# Mutating a nanobody against a bacterial transcriptional regulator

The nanobody covers a stretch of β-sheet on its target, a transcriptional regulator from Pseudomonadota. This surface offers a strand with backbone available for pairing, a hydrophobic patch flanked by arginines, and the end of a nearby helix.

Target sequence: MRHQTIDEVATVSFLKRLFGGGGGGAAKQAAAVEYKGFSIRPDPFPSGNQFQTAGVIEKEIGGEPKVHRFIRADRHGTREDAENFAIEKGKQIIDEQGDRLFG

Starting nanobody: QVQLVESGGGLVQAGGSLRLSCAASGRISSNYTMGWFRQAQGKEREFVATIRWSGGRTYYTNSVKGRFTISRDDATNTVYLQMNSLKPEDTAIYYCAAARFTYDGGYLPETLFDYWGQGTQVTVSS

Backbone model:
């Protein structure tokens, strides 16, 4: 009970940050994509008349949730395009760094 | 939890220099971005400079480019803002901010930053 409660609080706090940082439109999170044991969730935000590429990479390591948020300079005309690009950049980060991306 | 404490503000004549410090207590890891924002009286808080903790990549707002330098000291979890060639329009409360994300450029709204210091006043006299 106690260790599960701590993990749930950390996960809830992370999700609240994602919703708070999401920006325009509905607060729904885009679906996460699984890649090489990591979860990549696109989270673009409005930037001028476009959407800036951003996302979150997650993986449970040693029973602990690990989280990495990234923001890229690339912008796109639709949220959907920025989401797709965020997934591709998330895969690139995973390929380049593996578990080291969590610092 | 990260706590941020700014120091180094004060009164300086135009053309002078100041160095602001921001000491972070708590965990700072390679996945953090830290930066400086400022708020002049009657204005919205504006981005000044950021530094990605890993790799030290920096980004500056145009009005300070070439005059301000952001840097970090990994051993002390401290971020600095060296402000040279100060102008009266640089007068503001300067805030240190931090958040857990990596960043490679583009627009950075202040709402992405989770941790904020209380601010340090910089006043540049004519």
């Amino acid at each position: 009970m106690r260790h599960q409660t701590i993990d749930e609080v950390a996960t809830v706090s992370f999700l609240k940050r994602l919703f708070g940082g999401g920006g325009g439109g509905a607060a729904k999170q885009a679906a996460a994509v699984e890649y090489k044991g990591f979860s990549i969730r696109p989270d673009p935000f409005p930037s001028g008349n476009q959407f800036q590429t951003a996302g979150v990479i997650e993986k449970e390591i040693g029973g602990e949730p690990k989280v990495h948020r990234f923001i890229r300079a690339d912008r796109h005309g639709t949220r959907e395009d920025a989401e797709n690009f965020a997934i591709e950049k998330g895969k690139q980060i995973i390929d380049e760094q593996g578990d080291r991306l969590f610092g | 939890q990260v706590q941020l404490v700014e120091s180094g503000g004060g009164l300086v004549q135009a053309g002078g220099s100041l160095r602001l410090s921001c000491a972070a207590s708590g965990r700072i890891s390679s996945n953090y971005t830290m930066g400086w924002f400022r708020q002049a009286q009657g204005k919205e808080r504006e981005f000044v400079a950021t530094i990605r903790w890993s790799g030290g990549r920096t980004y500056y707002t145009n009005s300070v480019k070439g005059r301000f330098t952001i840097s970090r000291d990994d051993a002390t979890n401290t971020v600095y803002l060296q402000m040279n060639s100060l102008k009266p329009e640089d007068t503001a409360i300067y805030y240190c901010a931090a958040a857990r994300f990596t960043y490679d450029g583009g627009y950075l709204p202040e709402t992405l930053f989770d941790y904020w210091g209380q601010g340090t006043q910089v006043t540049v006299s004519s």

All structures and binding effects described here are computed predictions, not laboratory measurements. Numbering runs sequentially along each chain rather than following an antibody scheme.

At the start, the binder's CDR3 loop pairs with the backbone of target R69 and I71 and covers target F45, while CDR1 reaches the helix. Each variant is built on the current lead, the best design so far, which is initially the starting nanobody. Mutations always refer to the binder.

## R100→L/T102→A/Y103→I

In CDR3, R100 grazes target V67 and R69, and Y103 rests on target I71. Between them, T102 hydrogen-bonds to target H68 and pairs with the strand. The variant comes out far behind in the prediction, with no reliable pose. Losing the threonine hydroxyl may contribute, but the three mutations cannot be separated.

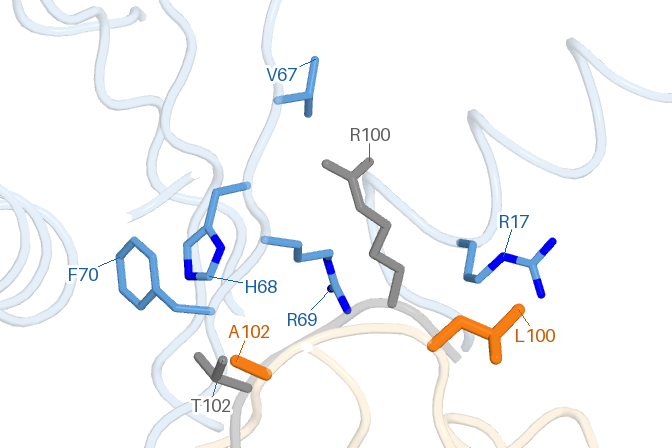
T102→A and R100→L near target R17 and V67 to F70, with old side chains gray, new ones orange and target residues blue. In every panel, a dashed line is a polar contact in that particular model; the discussion ignores those that don't recur across predictions.

## F101→L/G105→F/Y115→S

Binder F101 lies against target R69 and I71, the G105 backbone bonds to target Q52, and Y115 has no lasting contact. Predicted affinity is much lower, and no convincing complex forms. One possibility is that phenylalanine cannot fit where glycine lets CDR3 turn.

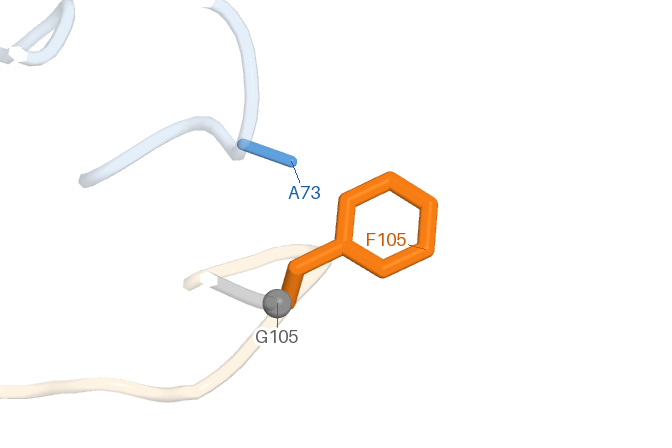
G105→F beside target A73, overlaid on the earlier pose.

## L112→D

Late in CDR3, L112 covers target F45 and I71. This single mutation is predicted to be severely damaging and leaves the binder's placement uncertain. Aspartate is costly to remove from water, so it probably suits this hydrophobic patch poorly, even with target R69 nearby.

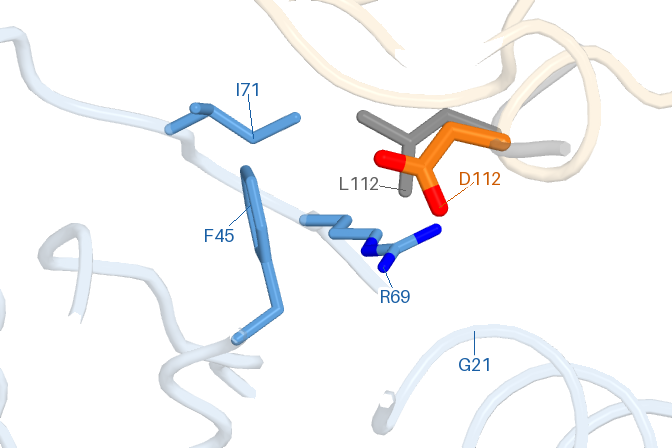
L112→D among target F45, R69 and I71, overlaid on the earlier pose.

## R100→H/D104→I/D114→L

Binder D104 forms a salt bridge with target R72 and bonds to the backbone of target I71 and A73. Binder R100 makes only glancing contact, and D114 none that persists. The variant falls far behind in the prediction and has no dependable pose. Isoleucine cannot supply the salt bridge, which is a plausible part of the cost.

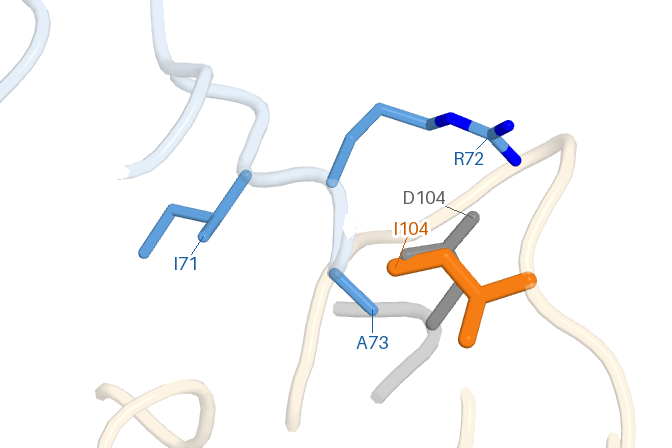
D104→I beside target I71, R72 and A73.

## T102→G/D104→S

These two CDR3 residues pair with the target strand, while their side chains engage target H68 and R72. Predicted affinity drops sharply, and the docking is unresolved. Both replacements can still make backbone hydrogen bonds, so the original side chains may help hold that pairing in place.

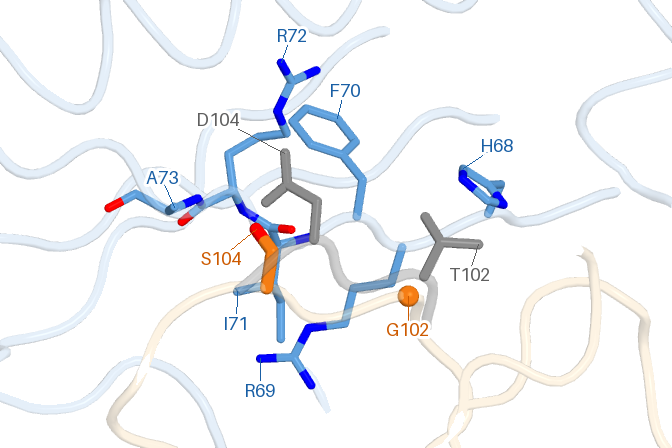
D104→S and T102→G along target H68 to A73, overlaid on the earlier pose.

## D104→N/P109→A

Binder D104 pairs its charge with target R72, and P109 sits on target F45. The mutations are predicted to be strongly damaging, with no trustworthy pose. Asparagine keeps aspartate's shape without its charge, while alanine loses proline's rigid ring. Either loss could be responsible.

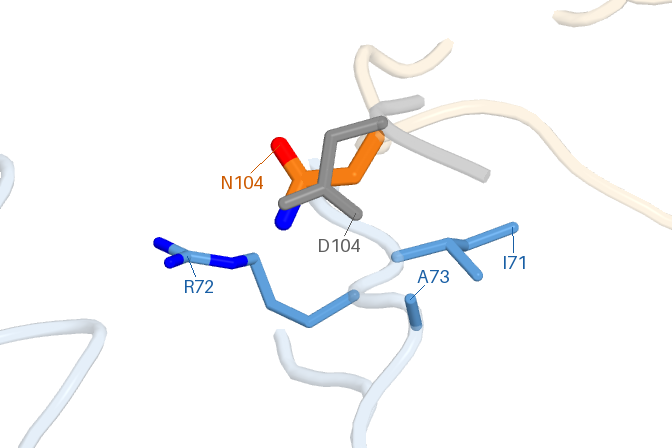
D104→N near target I71, R72 and A73, overlaid on the earlier pose.

## N31→R/F101→Y

In CDR1, N31 hydrogen-bonds to target H68 and the backbone of target F102. Binder F101 leans on target R69 and I71. The prediction puts this variant far behind and cannot place it reliably. A long arginine may disrupt the short-range bonds, or the added hydroxyl may be hard to bury.

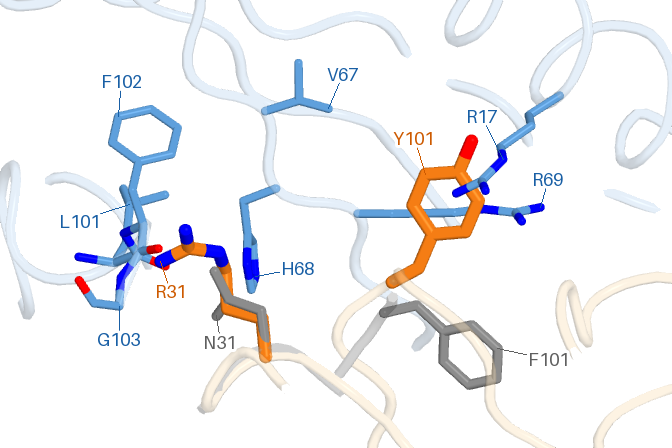
N31→R and F101→Y near target V67 to R69 and L101 to G103, overlaid on the earlier pose.

## N31→S/Y103→I

Binder N31 links the target's strand and helix end, and Y103 contacts target I71. Predicted affinity is far lower, and no clear binding mode emerges. Serine may be too short to make both links, though the branched isoleucine could also be at fault.

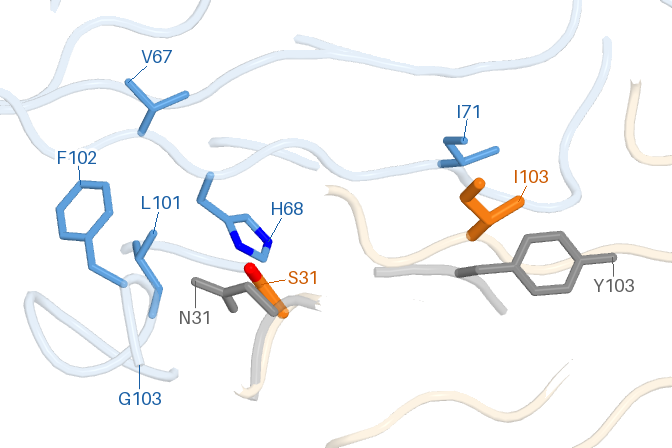
N31→S and Y103→I near target H68, I71 and F102, overlaid on the earlier pose.

## L112→Y

The binder leucine covering target F45 and I71 becomes a larger aromatic residue. The mutation is predicted to be tolerated, leaving the design about level, and is not carried forward.

Tyrosine keeps both contacts and adds a backbone hydrogen bond to target R69. Binder D114 gains a salt bridge to that arginine, while D104 loses its bond to target A73. The ring apparently supplies the hydrophobic cover that aspartate lacks, and the other changes may cancel out.

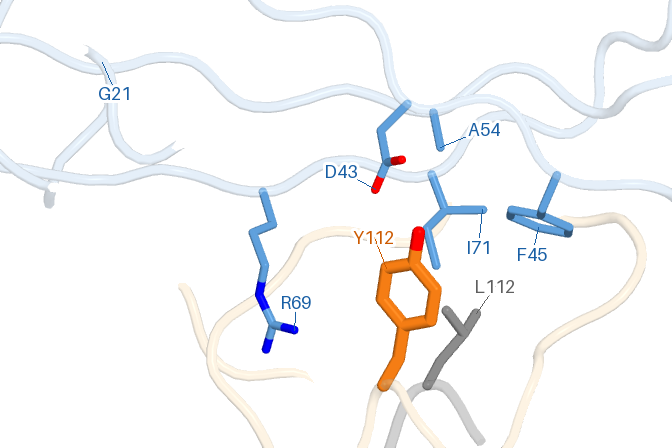
L112→Y among target D43, F45, A54, R69 and I71.

## Y103→S/T111→S

Binder Y103 rests on target I71, whereas T111 has no stable partner on the target. The variant comes out far ahead in the prediction and becomes the current lead.

The pose shifts, with S103 only brushing target I71 and S111 still making no lasting contact. Binder G105 loses its bond to target Q52, and D104 approaches the like charge of target D74. These contacts do not explain the gain, and neither mutation can be credited alone.

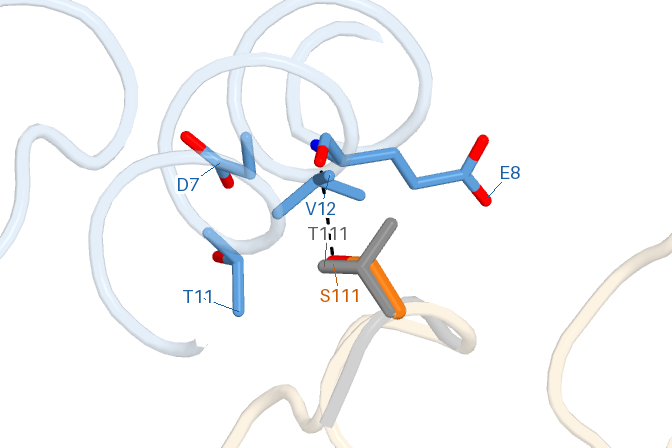
T111→S with target D7, E8, T11 and V12, the earlier binder overlaid on the variant's pose.

## L112→Y alongside S103 and S111

In the current lead, L112 lies against target I71 alone. Here tyrosine is predicted to be highly damaging, and no credible pose results. The same mutation is tolerated in the starting nanobody, so room for the ring probably depends on how the rest of CDR3 sits.

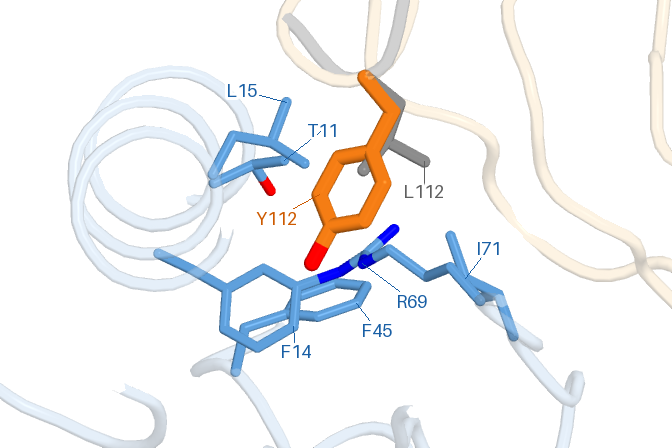
L112→Y near target F14, F45, R69 and I71, overlaid on the earlier pose.

## F101→L/S103→Y/L112→Y

All three binder positions meet target I71, S103 only faintly, and F101 also touches target R69. Predicted affinity is higher, and this variant becomes the current lead, with Y103 restored and S111 retained.

The pose shifts again. Binder L101 spans target R69, F70 and I71, and Y103 regains its hold on target I71. Binder Y112 hydrogen-bonds to target D43 while lying against target A54, R69 and I71. Elsewhere, binder N31 engages target R100 and L101, and the binder's own R100 joins the strand pairing, although T102 and D104 shed some contacts. A smaller residue at 101 may let the loop accommodate tyrosine at 112, but no variant isolates that effect.

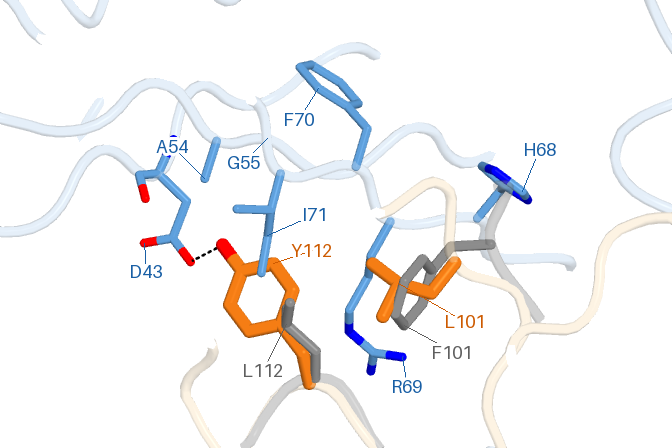
L112→Y and F101→L near target D43, A54 and H68 to I71, the earlier binder overlaid on the variant's pose.

## L101→K/Y103→V/P109→M

Binder L101 covers target R69 to I71, Y103 touches target I71, and P109 meets target F45. The combination lands far behind in the prediction, without a settled pose. Lysine brings positive charge toward an arginine and hydrophobic surface, a likely penalty, and losing proline may loosen the loop.

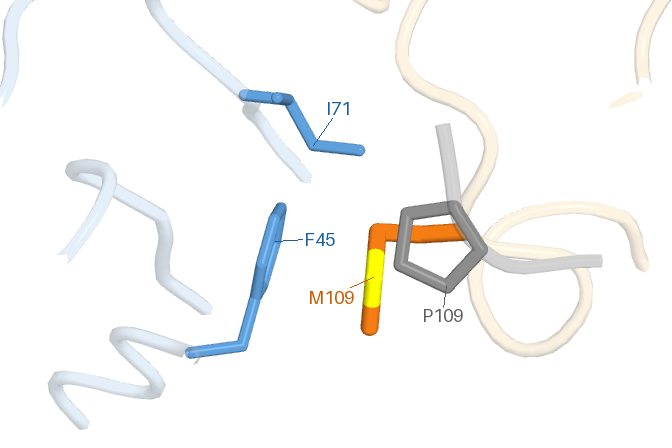
P109→M beside target F45 and I71, overlaid on the earlier pose.

## N31→I/R100→Y/Y107→R

Binder N31 and R100 hydrogen-bond to backbone at the target's helix end, and binder R100 also pairs with the strand. Binder Y107 contacts target F45 and Q52. Predicted affinity falls steeply, and the complex is poorly defined. Isoleucine has no side-chain donor for the helix end, and the other two mutations may disturb packing as well.

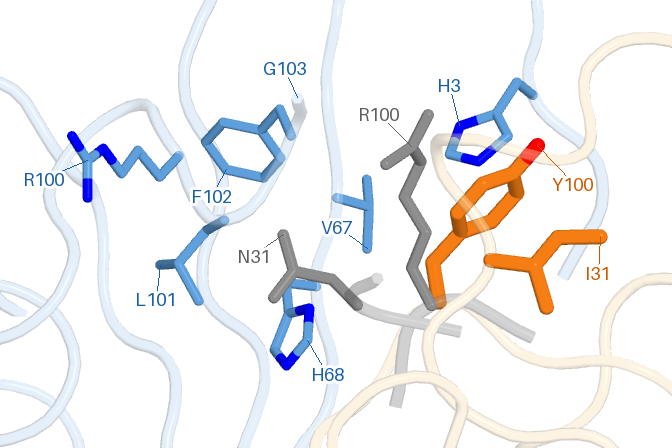
Binder R100→Y and N31→I near target V67, H68 and R100 to G103, overlaid on the earlier pose.

## L101→W/T102→I/D114→Y

Binder L101 and T102 lie along the target strand, with T102 bonded to target H68, while D114 has no persistent contact. These mutations are predicted to be very damaging, and no reliable arrangement appears. Tryptophan may crowd the paired backbones, and isoleucine removes threonine's hydroxyl.

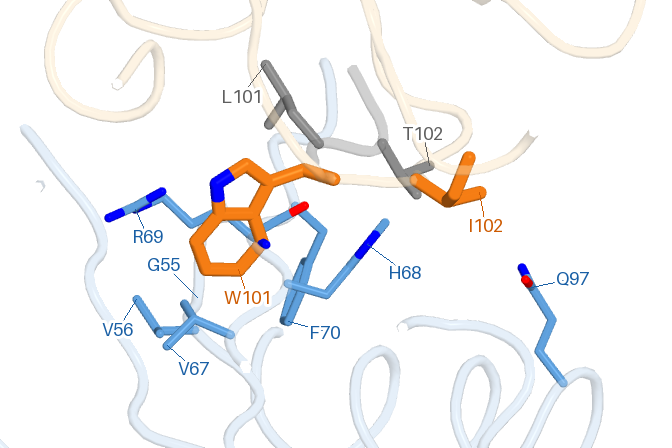
L101→W and T102→I near target V56, V67 to F70 and Q97, overlaid on the earlier pose.

## R52→S/D114→S

Neither R52 in CDR2 nor D114 in CDR3 touches the target consistently. The variant comes out far behind in the prediction.

The serines make no lasting contact either. Binder R100 loses its pairing with target R69 and its packing against target F102, and binder L101 leaves target F70, although T102 and D104 recover some contacts. The replaced residues may support the loop's shape indirectly.

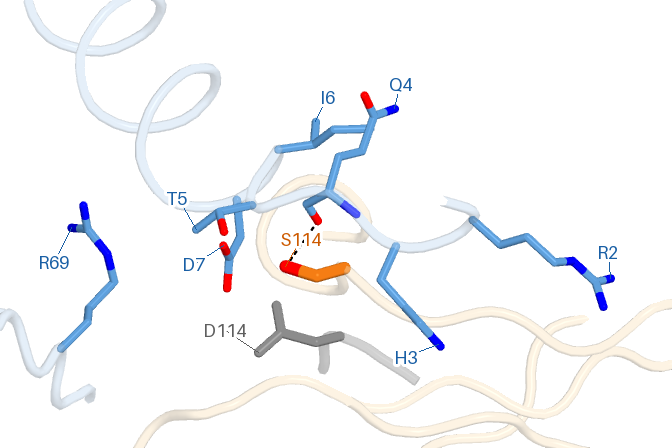
D114→S with target R2 to D7 and R69.

## R100→K

Binder R100 pairs with the backbone of target R69, and both lies against target F102 and bonds to its backbone. With lysine, predicted affinity is much lower.

The new residue only skims those two partners. Binder N31 also loses its bond to target R100, and Y112 leaves target A54. Since the charge is unchanged, arginine's flat guanidinium group, with its several hydrogen-bond donors, is probably what this site favors.

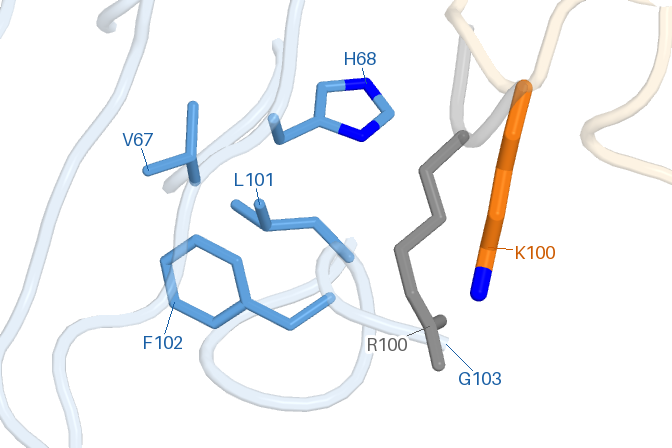
Binder R100→K near target V67, H68 and L101 to G103.

## L101→Q/D104→A/Y115→I

Binder L101 covers the strand, D104 pairs with target I71 and bridges to target R72, and Y115 has no regular contact. The prediction places this variant far behind, with its docking uncertain. Reduced hydrophobic cover and the missing negative charge are both plausible causes.

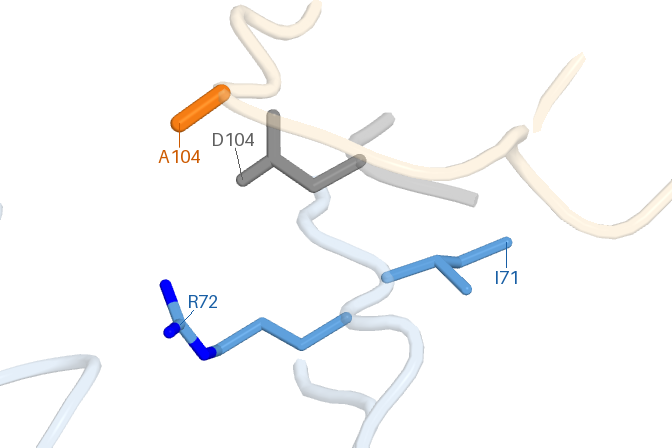
D104→A beside target I71 and R72, overlaid on the earlier pose.

## A99→G

At the base of CDR3, A99 makes no sustained contact with the target. Removing its methyl group is predicted to be advantageous, and the variant becomes the current lead.

Glycine has no steady partner either, but binder P109 now reaches target I71, and Y112 reaches target F45. Extra room or backbone freedom may let the loop settle more fully over the hydrophobic patch.

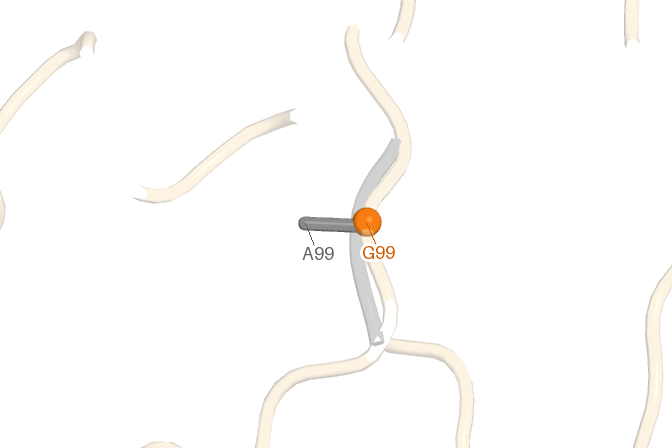
A99→G, with the earlier binder overlaid on the variant's pose and no target residue close enough to draw.

## The resulting nanobody

The best design overall carries A99→G/F101→L/T111→S/L112→Y. It comes out far ahead of the starting nanobody in the prediction, with a confidently modelled interface.

Final sequence: QVQLVESGGGLVQAGGSLRLSCAASGRISSNYTMGWFRQAQGKEREFVATIRWSGGRTYYTNSVKGRFTISRDDATNTVYLQMNSLKPEDTAIYYCAAGRLTYDGGYLPESYFDYWGQGTQVTVSS

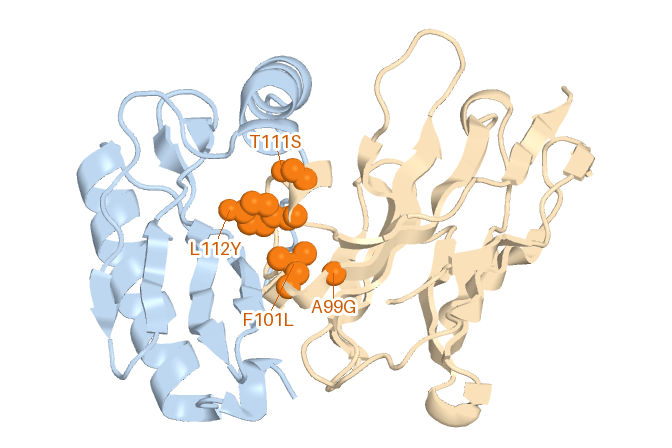
The whole final complex, with the target pale blue, the binder pale orange and side chains that differ from the start as orange spheres.

## What the predictions favor against this target

The predictions favor a CDR3 whose backbone pairs with target R69 and I71 through binder positions 100, 102 and 104. Arginine at 100 also holds the helix end, helped by N31 in CDR1, and threonine at 102 offers a hydroxyl to target H68. Aspartate appears preferred at 104, although its salt bridge to target R72 is not among the final contacts. Every variant replacing binder N31, T102 or D104 falls far behind, but always with other mutations present.

Over target F45 and I71, the modelled interface favors hydrophobic cover from binder L101, Y103, Y107, P109 and Y112, the last also bonding to target D43. These preferences depend on context: tyrosine at 112 fares differently in different loops, and serine at 103 belongs to one large predicted gain. Glycine is favored at 99, probably for its effect on loop shape.

The clearest things to avoid are aspartate at binder position 112 and lysine in place of arginine at 100. Combined mutations also argue against polar or very bulky residues at 101, and against treating binder R52 and D114 as expendable because they lack steady contact in one pose. In the final model, D114 forms a salt bridge with target R69.